Changing a nanobody against a bacterial nucleotidyltransferase domain

The target is a bacterial polymerase beta nucleotidyltransferase domain-containing protein, possibly just one domain of it: MTSTIPTQAPQRFGLPEAAIGAIQLVMAAHPEVERAILYGSRAIGRQRPASDIDLTLIGAAITPGTMARIEAELDDLLLPWMIDLSRLADLSHPPLREHIERVGVVLYGREPSPAGTP

The starting nanobody, numbered sequentially like the target: QVQLQESGGGLVQAGGSLRLSCAASGRTSDIKAFGWFRQAPGTEREFVAAISWEDGSTYYADSVKGRFTISIDKAKNTVYLQMNSLKPEDTAVYYCAALEMIIRGYHSAYWGQGTQVTVSS

Predicted structure:
Amino acid sequence: MTSTIPTQAPQRFGLPEAAIGAIQLVMAAHPEVERAILYGSRAIGRQRPASDIDLTLIGAAITPGTMARIEAELDDLLLPWMIDLSRLADLSHPPLREHIERVGVVLYGREPSPAGTP
Amino acid sequence: QVQLQESGGGLVQAGGSLRLSCAASGRTSDIKAFGWFRQAPGTEREFVAAISWEDGSTYYADSVKGRFTISIDKAKNTVYLQMNSLKPEDTAVYYCAALEMIIRGYHSAYWGQGTQVTVSS
Repeated sequence: MTSTIPTQAPQRFGLPEAAIGAIQLVMAAHPEVERAILYGSRAIGRQRPASDIDLTLIGAAITPGTMARIEAELDDLLLPWMIDLSRLADLSHPPLREHIERVGVVLYGREPSPAGTP
Repeated sequence: QVQLQESGGGLVQAGGSLRLSCAASGRTSDIKAFGWFRQAPGTEREFVAAISWEDGSTYYADSVKGRFTISIDKAKNTVYLQMNSLKPEDTAVYYCAALEMIIRGYHSAYWGQGTQVTVSS
């Protein structure tokens, strides 16, 4: 509760920076994840305080096991917001895919490695 | 490159306290967040706490909220984890992590080698 006085900057996506950082660190712990894309109301700045966090993951090596581990880790954060997690490759609904392509914000992107990370 | 060095682990009785430190060195100018993770034998790595470099805001896993405090000293590029009211369930190797933002939303994560915390009953 007793936070230091902030710089008066608005919260990105209506989220505390520490929550964003926690999500990003969870993604970083899974090498299979190349990108996590935030979409929906928080990506376009129309969120309500209780709005879901809509995330979709990109990565050719992501398996159902990867998704299950990430979902469990995000659940363990016990954020006050629902996280709607998907893999982009599994989304087939055209209006949703168009929305993500038009408004999605890269919340986490793994630095591209030189060909063949050792 | 960023190197992370943890210290402060050890053996402590239940109910006791420890303070972990993690010093970052190298090219640290673009670090955006620090965090602590832990891993007990035979389990998956578990998030413990995170702190934003920019505004100092913090977030904790529910299992440690109220008992652990993450903080930073920007002048020393050091993050701390004050662990109070320790329980045997807190026994784990604790890893410091740093998240660097590079360009246009790309990130690199750096991890320390870990420090052992053992809480005896």

All structures and binding effects here are computed predictions, with no experimental measurement behind them.

What happens when the nanobody's Glu54 goes to His and Tyr59 to Leu, both in CDR2? Prediction: the calculation is indifferent, and the starting design remains the template, the best design so far. His54 removes a like-charge pairing with the target's Glu17. Leu59 still touches the target's Ala18 and Leu77 but gives up tyrosine's hydrogen bonds to the backbone from Leu77 to Leu79. Gain and loss may cancel.

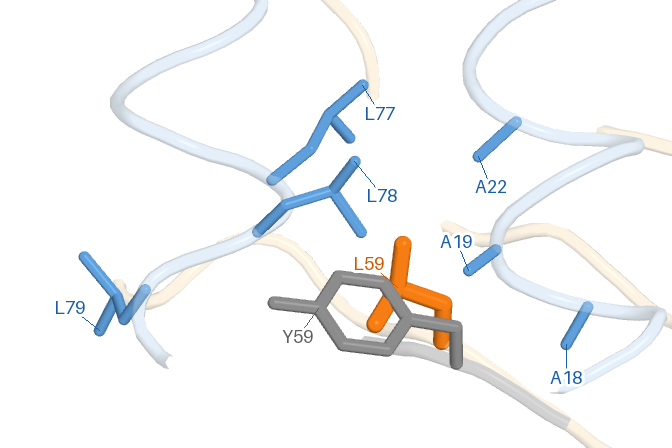
Tyr59 to Leu near Ala18 and Leu77 to Leu79, with the old side chain gray, the new one orange and target residues blue. Each close-up shows one of several predicted models, with close polar atoms joined by dashes; the text goes by what most predictions agree on, which may be fewer bonds.

What about Glu54 to Ser, Asp55 to Ser and, in CDR3, Ser108 to Pro? Prediction: the variant is strongly disfavored by the calculation, with no reliable binding pose. In the template, Asp55 touches the target's Glu17 and Ser108 hydrogen-bonds to its Glu111. Proline cannot donate that bond, though any of the changes could be responsible.

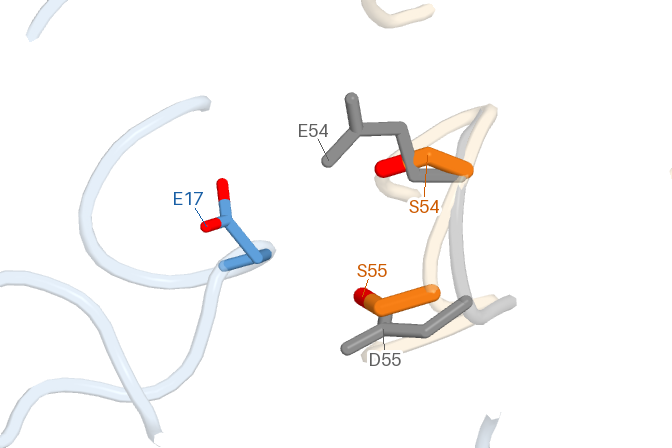
Glu54 to Ser and Asp55 to Ser near the target's Glu17, overlaid on the template's pose.

How do Ala33 to Asn in CDR1 and Thr58 to Ala in CDR2 fare? Prediction: computed affinity increases, and this becomes the template. Asn33 rests against the target's helical Gly21, which alanine only grazed, plausibly filling the room a glycine leaves. Position 58 stays marginal. Nearby contacts also rearrange, with framework Phe37 reaching the target's Ala29, so the credit is uncertain.

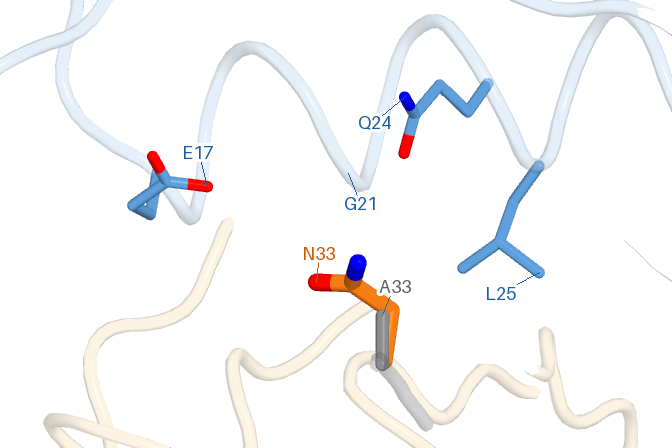
Ala33 to Asn beside the target's Gly21, Gln24 and Leu25.

What follows from Asp55 to Asn, Ala58 to Ile and Tyr59 to Glu? Prediction: modelled affinity decreases sharply, and no dependable pose emerges. The first two positions hardly meet the target, but Tyr59 covers its Ala18, Ala19 and Leu79. A charge on that nonpolar patch is a likely cost.

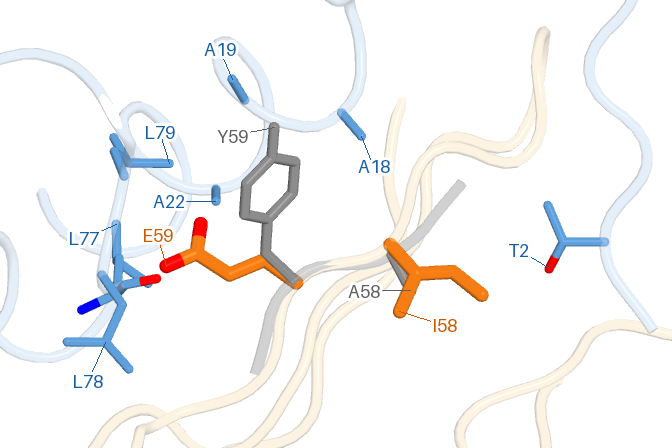
Tyr59 to Glu and Ala58 to Ile near the target's Ala18, Ala19 and Leu79, overlaid on the template's pose.

What do Ala50 to Leu and Gly56 to Arg do in CDR2? Prediction: the calculation strongly disfavors them. Ala50 sits against the target's Ala22, whereas leucine meets Ala18, Gly21 and Leu25, and the binder's Asn33 and Phe37 lose their contacts with Gly21 and Ala29. Arg56 finds no lasting partner. The added bulk at 50 may wedge the helix away.

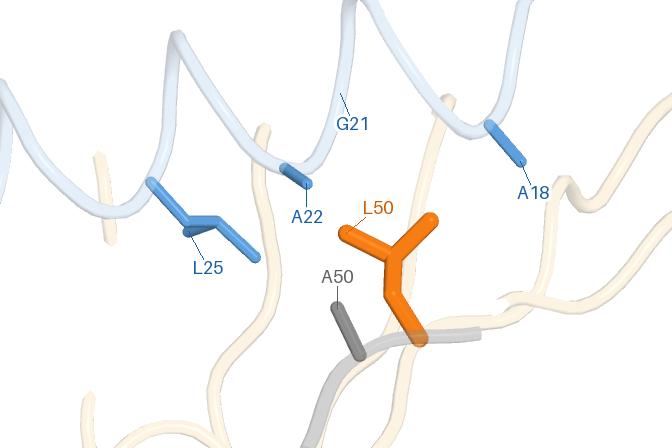
Ala50 to Leu among the target's Ala18, Gly21, Ala22 and Leu25.

And Ser57 to Pro with Tyr59 to Phe? Prediction: computed affinity decreases. Phe59 covers the same target residues as tyrosine, and position 57 only brushes the target's Ala18 either way, so the contacts do not explain the loss.

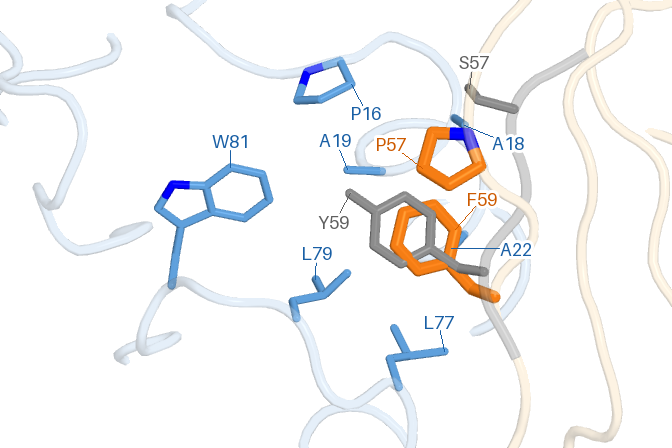
Ser57 to Pro and Tyr59 to Phe near the target's Ala18, Ala19 and Leu79.

How does CDR3 respond to Gly105 to Ala and Tyr106 to Gly? Prediction: this variant is disfavored by the calculation. Position 105 loses its backbone hydrogen bond with the target's Gly109, and the ring that lay against the target's Arg35, Val106 and Gly109 is gone. The loop probably grips this strand less well.

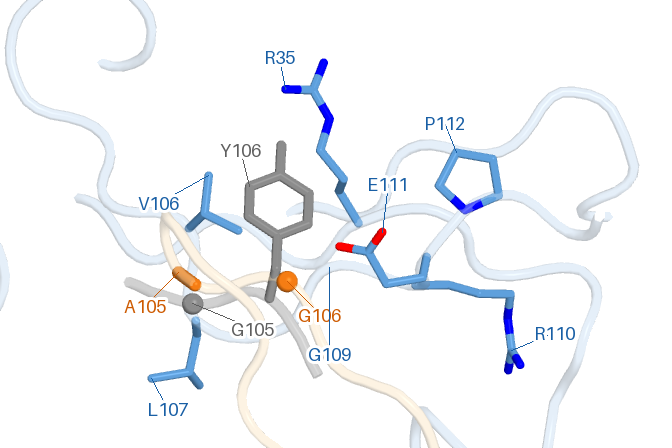
Gly105 to Ala and Tyr106 to Gly beside the target's Arg35, Val106 and Gly109.

What comes of Arg104 to Glu and His107 to Tyr, also in CDR3? Prediction: modelled affinity increases, and both changes enter the template. Arg104 had no stable partner, while glutamate forms a salt bridge with the target's Arg12. Tyr107 keeps histidine's interactions with the target's Gln24, Tyr108 and Gly109, lies more fully against Gln24, and adds backbone pairing with Glu111. Opposite charges and a closer fit could both contribute.

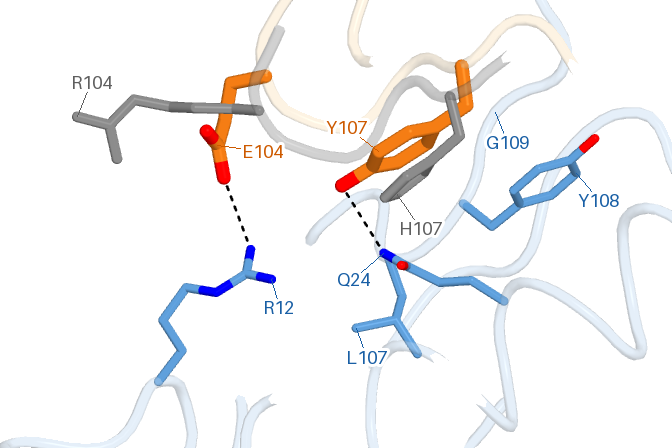
Arg104 to Glu and His107 to Tyr with the target's Arg12, Gln24 and Tyr108.

What about Phe34 to Leu in CDR1, with Leu99 to Arg and Gly105 to Asp in CDR3? Prediction: the calculation strongly disfavors the set and cannot place the nanobody reliably. Phe34 is peripheral, but Leu99 nestles against the target's Gln24 and Leu25, where arginine may be too long and polar. Asp105 also puts a charge where the backbones pair.

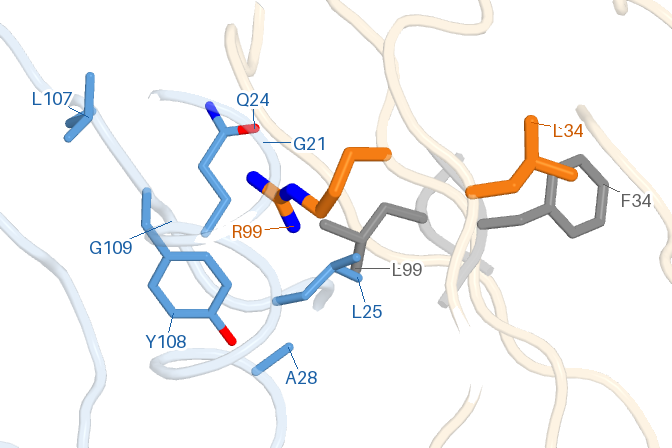
Leu99 to Arg and Phe34 to Leu near the target's Gln24 and Leu25.

Where do Asp55 to Thr and Ala58 to Ile lead? Prediction: computed affinity decreases. Before and after, these positions only skim the target's Glu17 and Ala18, and the binder's Ser57 even gains contact with Ala18. The contacts offer no clear reason.

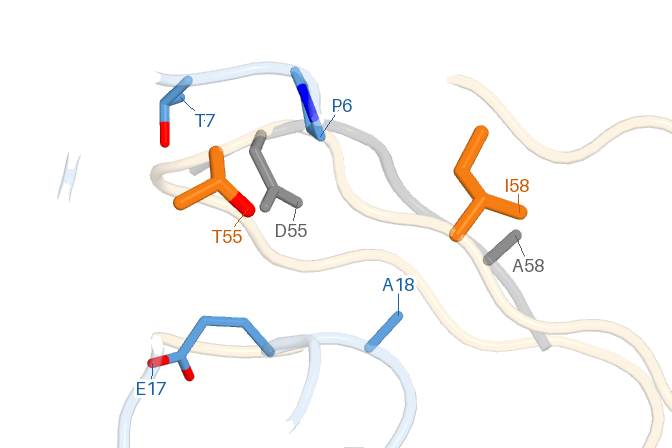
Asp55 to Thr and Ala58 to Ile near the target's Glu17 and Ala18.

What is the effect of Ser52 to Thr and Tyr59 to Gly in CDR2? Prediction: modelled affinity is about unchanged, so the template stays. Thr52 makes fuller contact with the target's Glu17, while Gly59 all but abandons the Ala18, Ala19 and Leu79 patch. Either threonine compensates or the ring matters less than its contacts suggest.

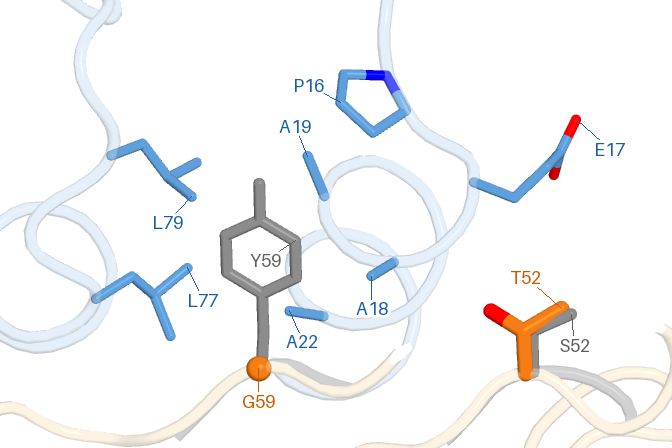
Ser52 to Thr and Tyr59 to Gly near the target's Glu17, Ala18, Ala19 and Leu79.

How about Tyr59 to Lys, Leu99 to Trp and Gly105 to Arg? Prediction: the variant is heavily disfavored by the calculation and has no credible pose. It brings charge to the target's nonpolar patch around Ala18, bulk to its Gln24 and Leu25, and more charge near its Arg12. Each is a plausible problem.

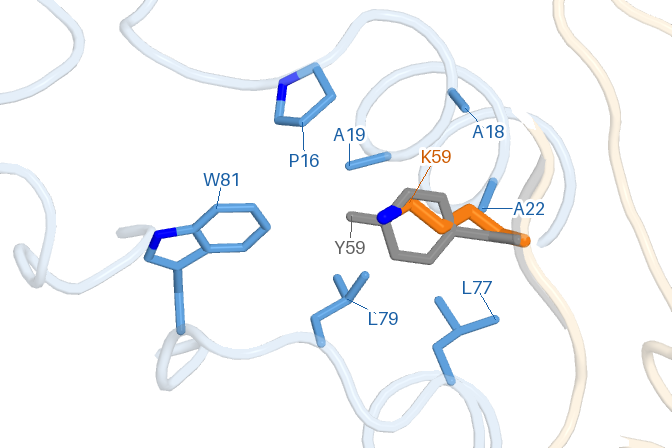
Tyr59 to Lys near the target's Ala18, Ala19 and Leu79, overlaid on the template's pose.

What happens with Ala97 to Ser, Glu104 to Thr and Gly105 to Leu in CDR3? Prediction: computed affinity decreases steeply. Position 97 remains marginal, and Leu105 keeps its backbone bond while reaching the target's Val106. The clearest loss is the salt bridge to the target's Arg12, which neutral threonine cannot make.

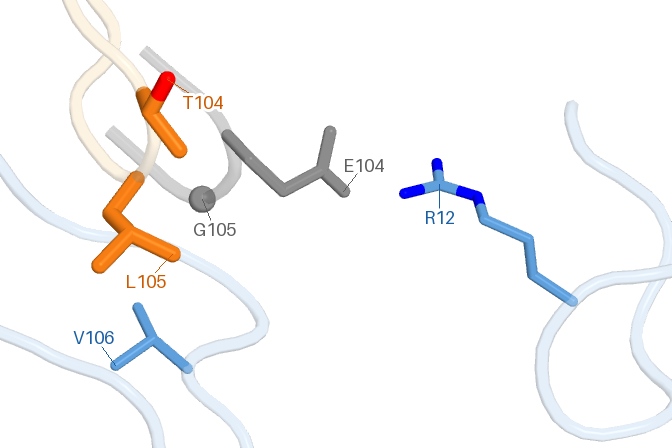
Glu104 to Thr and Gly105 to Leu with the target's Arg12 and Val106.

What do Gly35 to Tyr in CDR1 and Ile102 to Phe in CDR3 bring? Prediction: the calculation strongly disfavors the pair. Phe102 touches the target's Glu111 as isoleucine did. Tyr35 gains contact with the target's Gly21, Ala22 and Leu25, but the pose shifts: the binder's Asn33 loses its hydrogen bond to Gln24, and Tyr107 its pairing with Glu111. The ring at 35 seems to need more room than the helix allows.

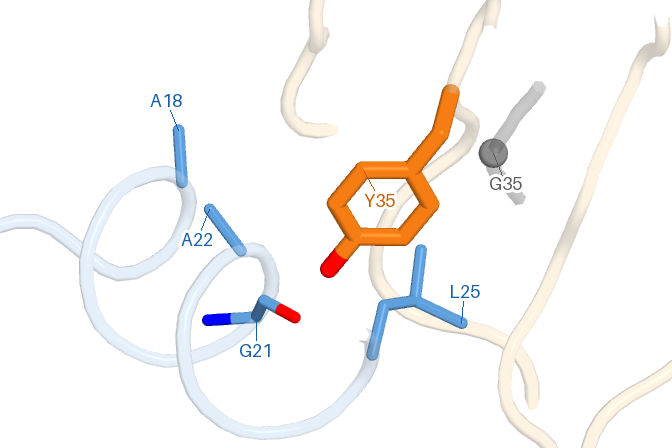
Gly35 to Tyr against the target's Gly21, Ala22 and Leu25.

And Asp55 to Asn with Gly105 to Ala? Prediction: modelled affinity decreases. Asn55 loses a faint contact with the target's Glu17. Ala105 keeps the backbone bond this time and touches the target's Val106, but the neighboring Glu104 loses its salt bridge to Arg12, which may be the larger cost.

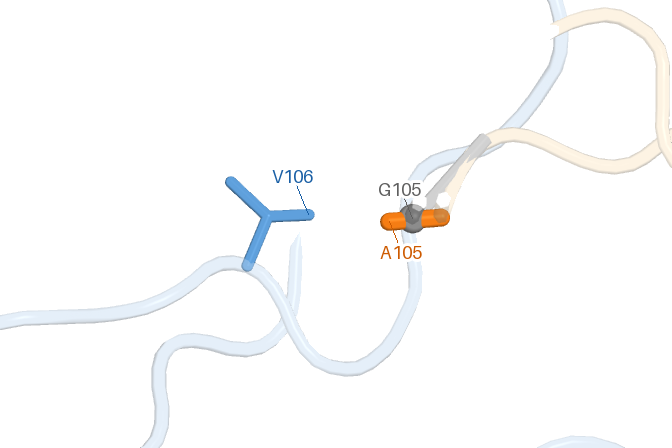
Gly105 to Ala beside the target's Val106.

How do Gly105 to Ser and Tyr106 to Asp compare with the template? Prediction: they are disfavored by the calculation. Ser105 adds a hydrogen bond to the backbone of the target's Val106, and Asp106 forms a salt bridge with its Arg35. These apparently fail to repay the loss of the tyrosine ring and of Glu104's bridge to the target's Arg12.

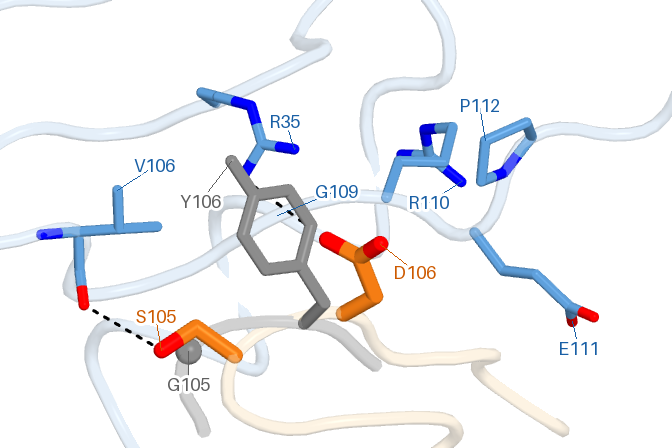
Gly105 to Ser and Tyr106 to Asp with the target's Arg35, Val106 and Gly109.

What about Ala50 to Gly, Asp55 to Glu and Ser108 to Arg? Prediction: computed affinity increases, making this the template. Gly50 gives up contact with the target's Ala22, while framework Phe47 gains Leu25, perhaps because the helix settles closer. Glu55 reaches the target's Glu17 despite their like charges. Arg108 trades a hydrogen bond for contact along the target's acidic Glu111 and Pro114. Their separate contributions are unknown.

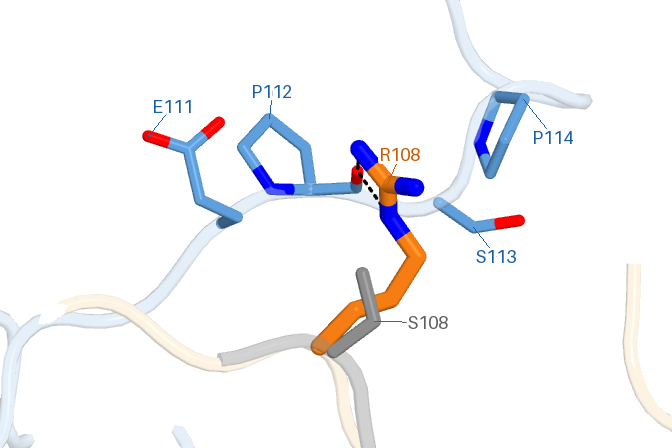
Ser108 to Arg beside the target's Glu111 and Pro114.

What results from Tyr59 to Ile and Gly105 to Tyr? Prediction: the calculation has no real preference, and the template stays. Ile59 keeps the nonpolar patch and adds the target's Leu77. Tyr105 retains the backbone bond, hydrogen-bonds to the target's Arg12 and touches Phe13, Val106 and Leu107. Possibly offsetting this, the binder's Glu55 comes close to the like-charged Glu17, and its Asp62 loses a hydrogen bond to Asp76.

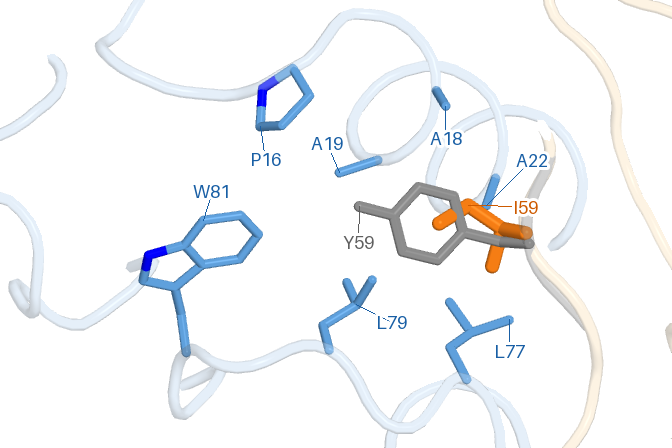
Tyr59 to Ile among the target's Ala18, Ala22, Leu77 and Leu79.

The best design carries Ala33 to Asn, Ala50 to Gly, Asp55 to Glu, Thr58 to Ala, Arg104 to Glu, His107 to Tyr and Ser108 to Arg. Its predicted affinity is far above the start's, and its interface is modelled with confidence: QVQLQESGGGLVQAGGSLRLSCAASGRTSDIKNFGWFRQAPGTEREFVAGISWEEGSAYYADSVKGRFTISIDKAKNTVYLQMNSLKPEDTAVYYCAALEMIIEGYYRAYWGQGTQVTVSS

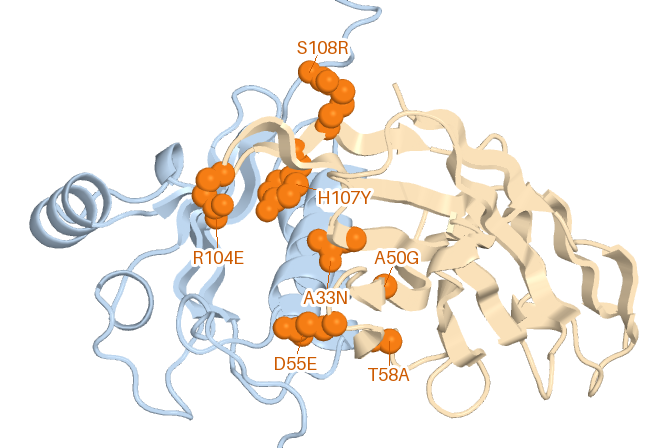
The final complex, with the target pale blue, the binder pale orange and side chains that differ from the start as orange spheres.

Since changes always came in groups, advice on single positions is inference. Against the target's helix around Gly21 to Ala29, the predictions favor a close fit: Asn33, small residues at 35 and 50, and nonpolar contact from Phe37, Phe47, Leu99 and Trp111. Along the target's strand around Gly109, they favor CDR3 backbone pairing through positions 105 and 107, with tyrosines at 106 and 107, an acidic 104 facing the target's Arg12, and Arg108 beside its Glu111.

Position 59 accepts several uncharged residues, and 105 can hold tyrosine as well as glycine, although the other substitutions there appear in disfavored variants. The predictions argue against charge at 59, bulk at 35 or 50, arginine or tryptophan at 99, and new contacts that come at the expense of the salt bridge to the target's Arg12.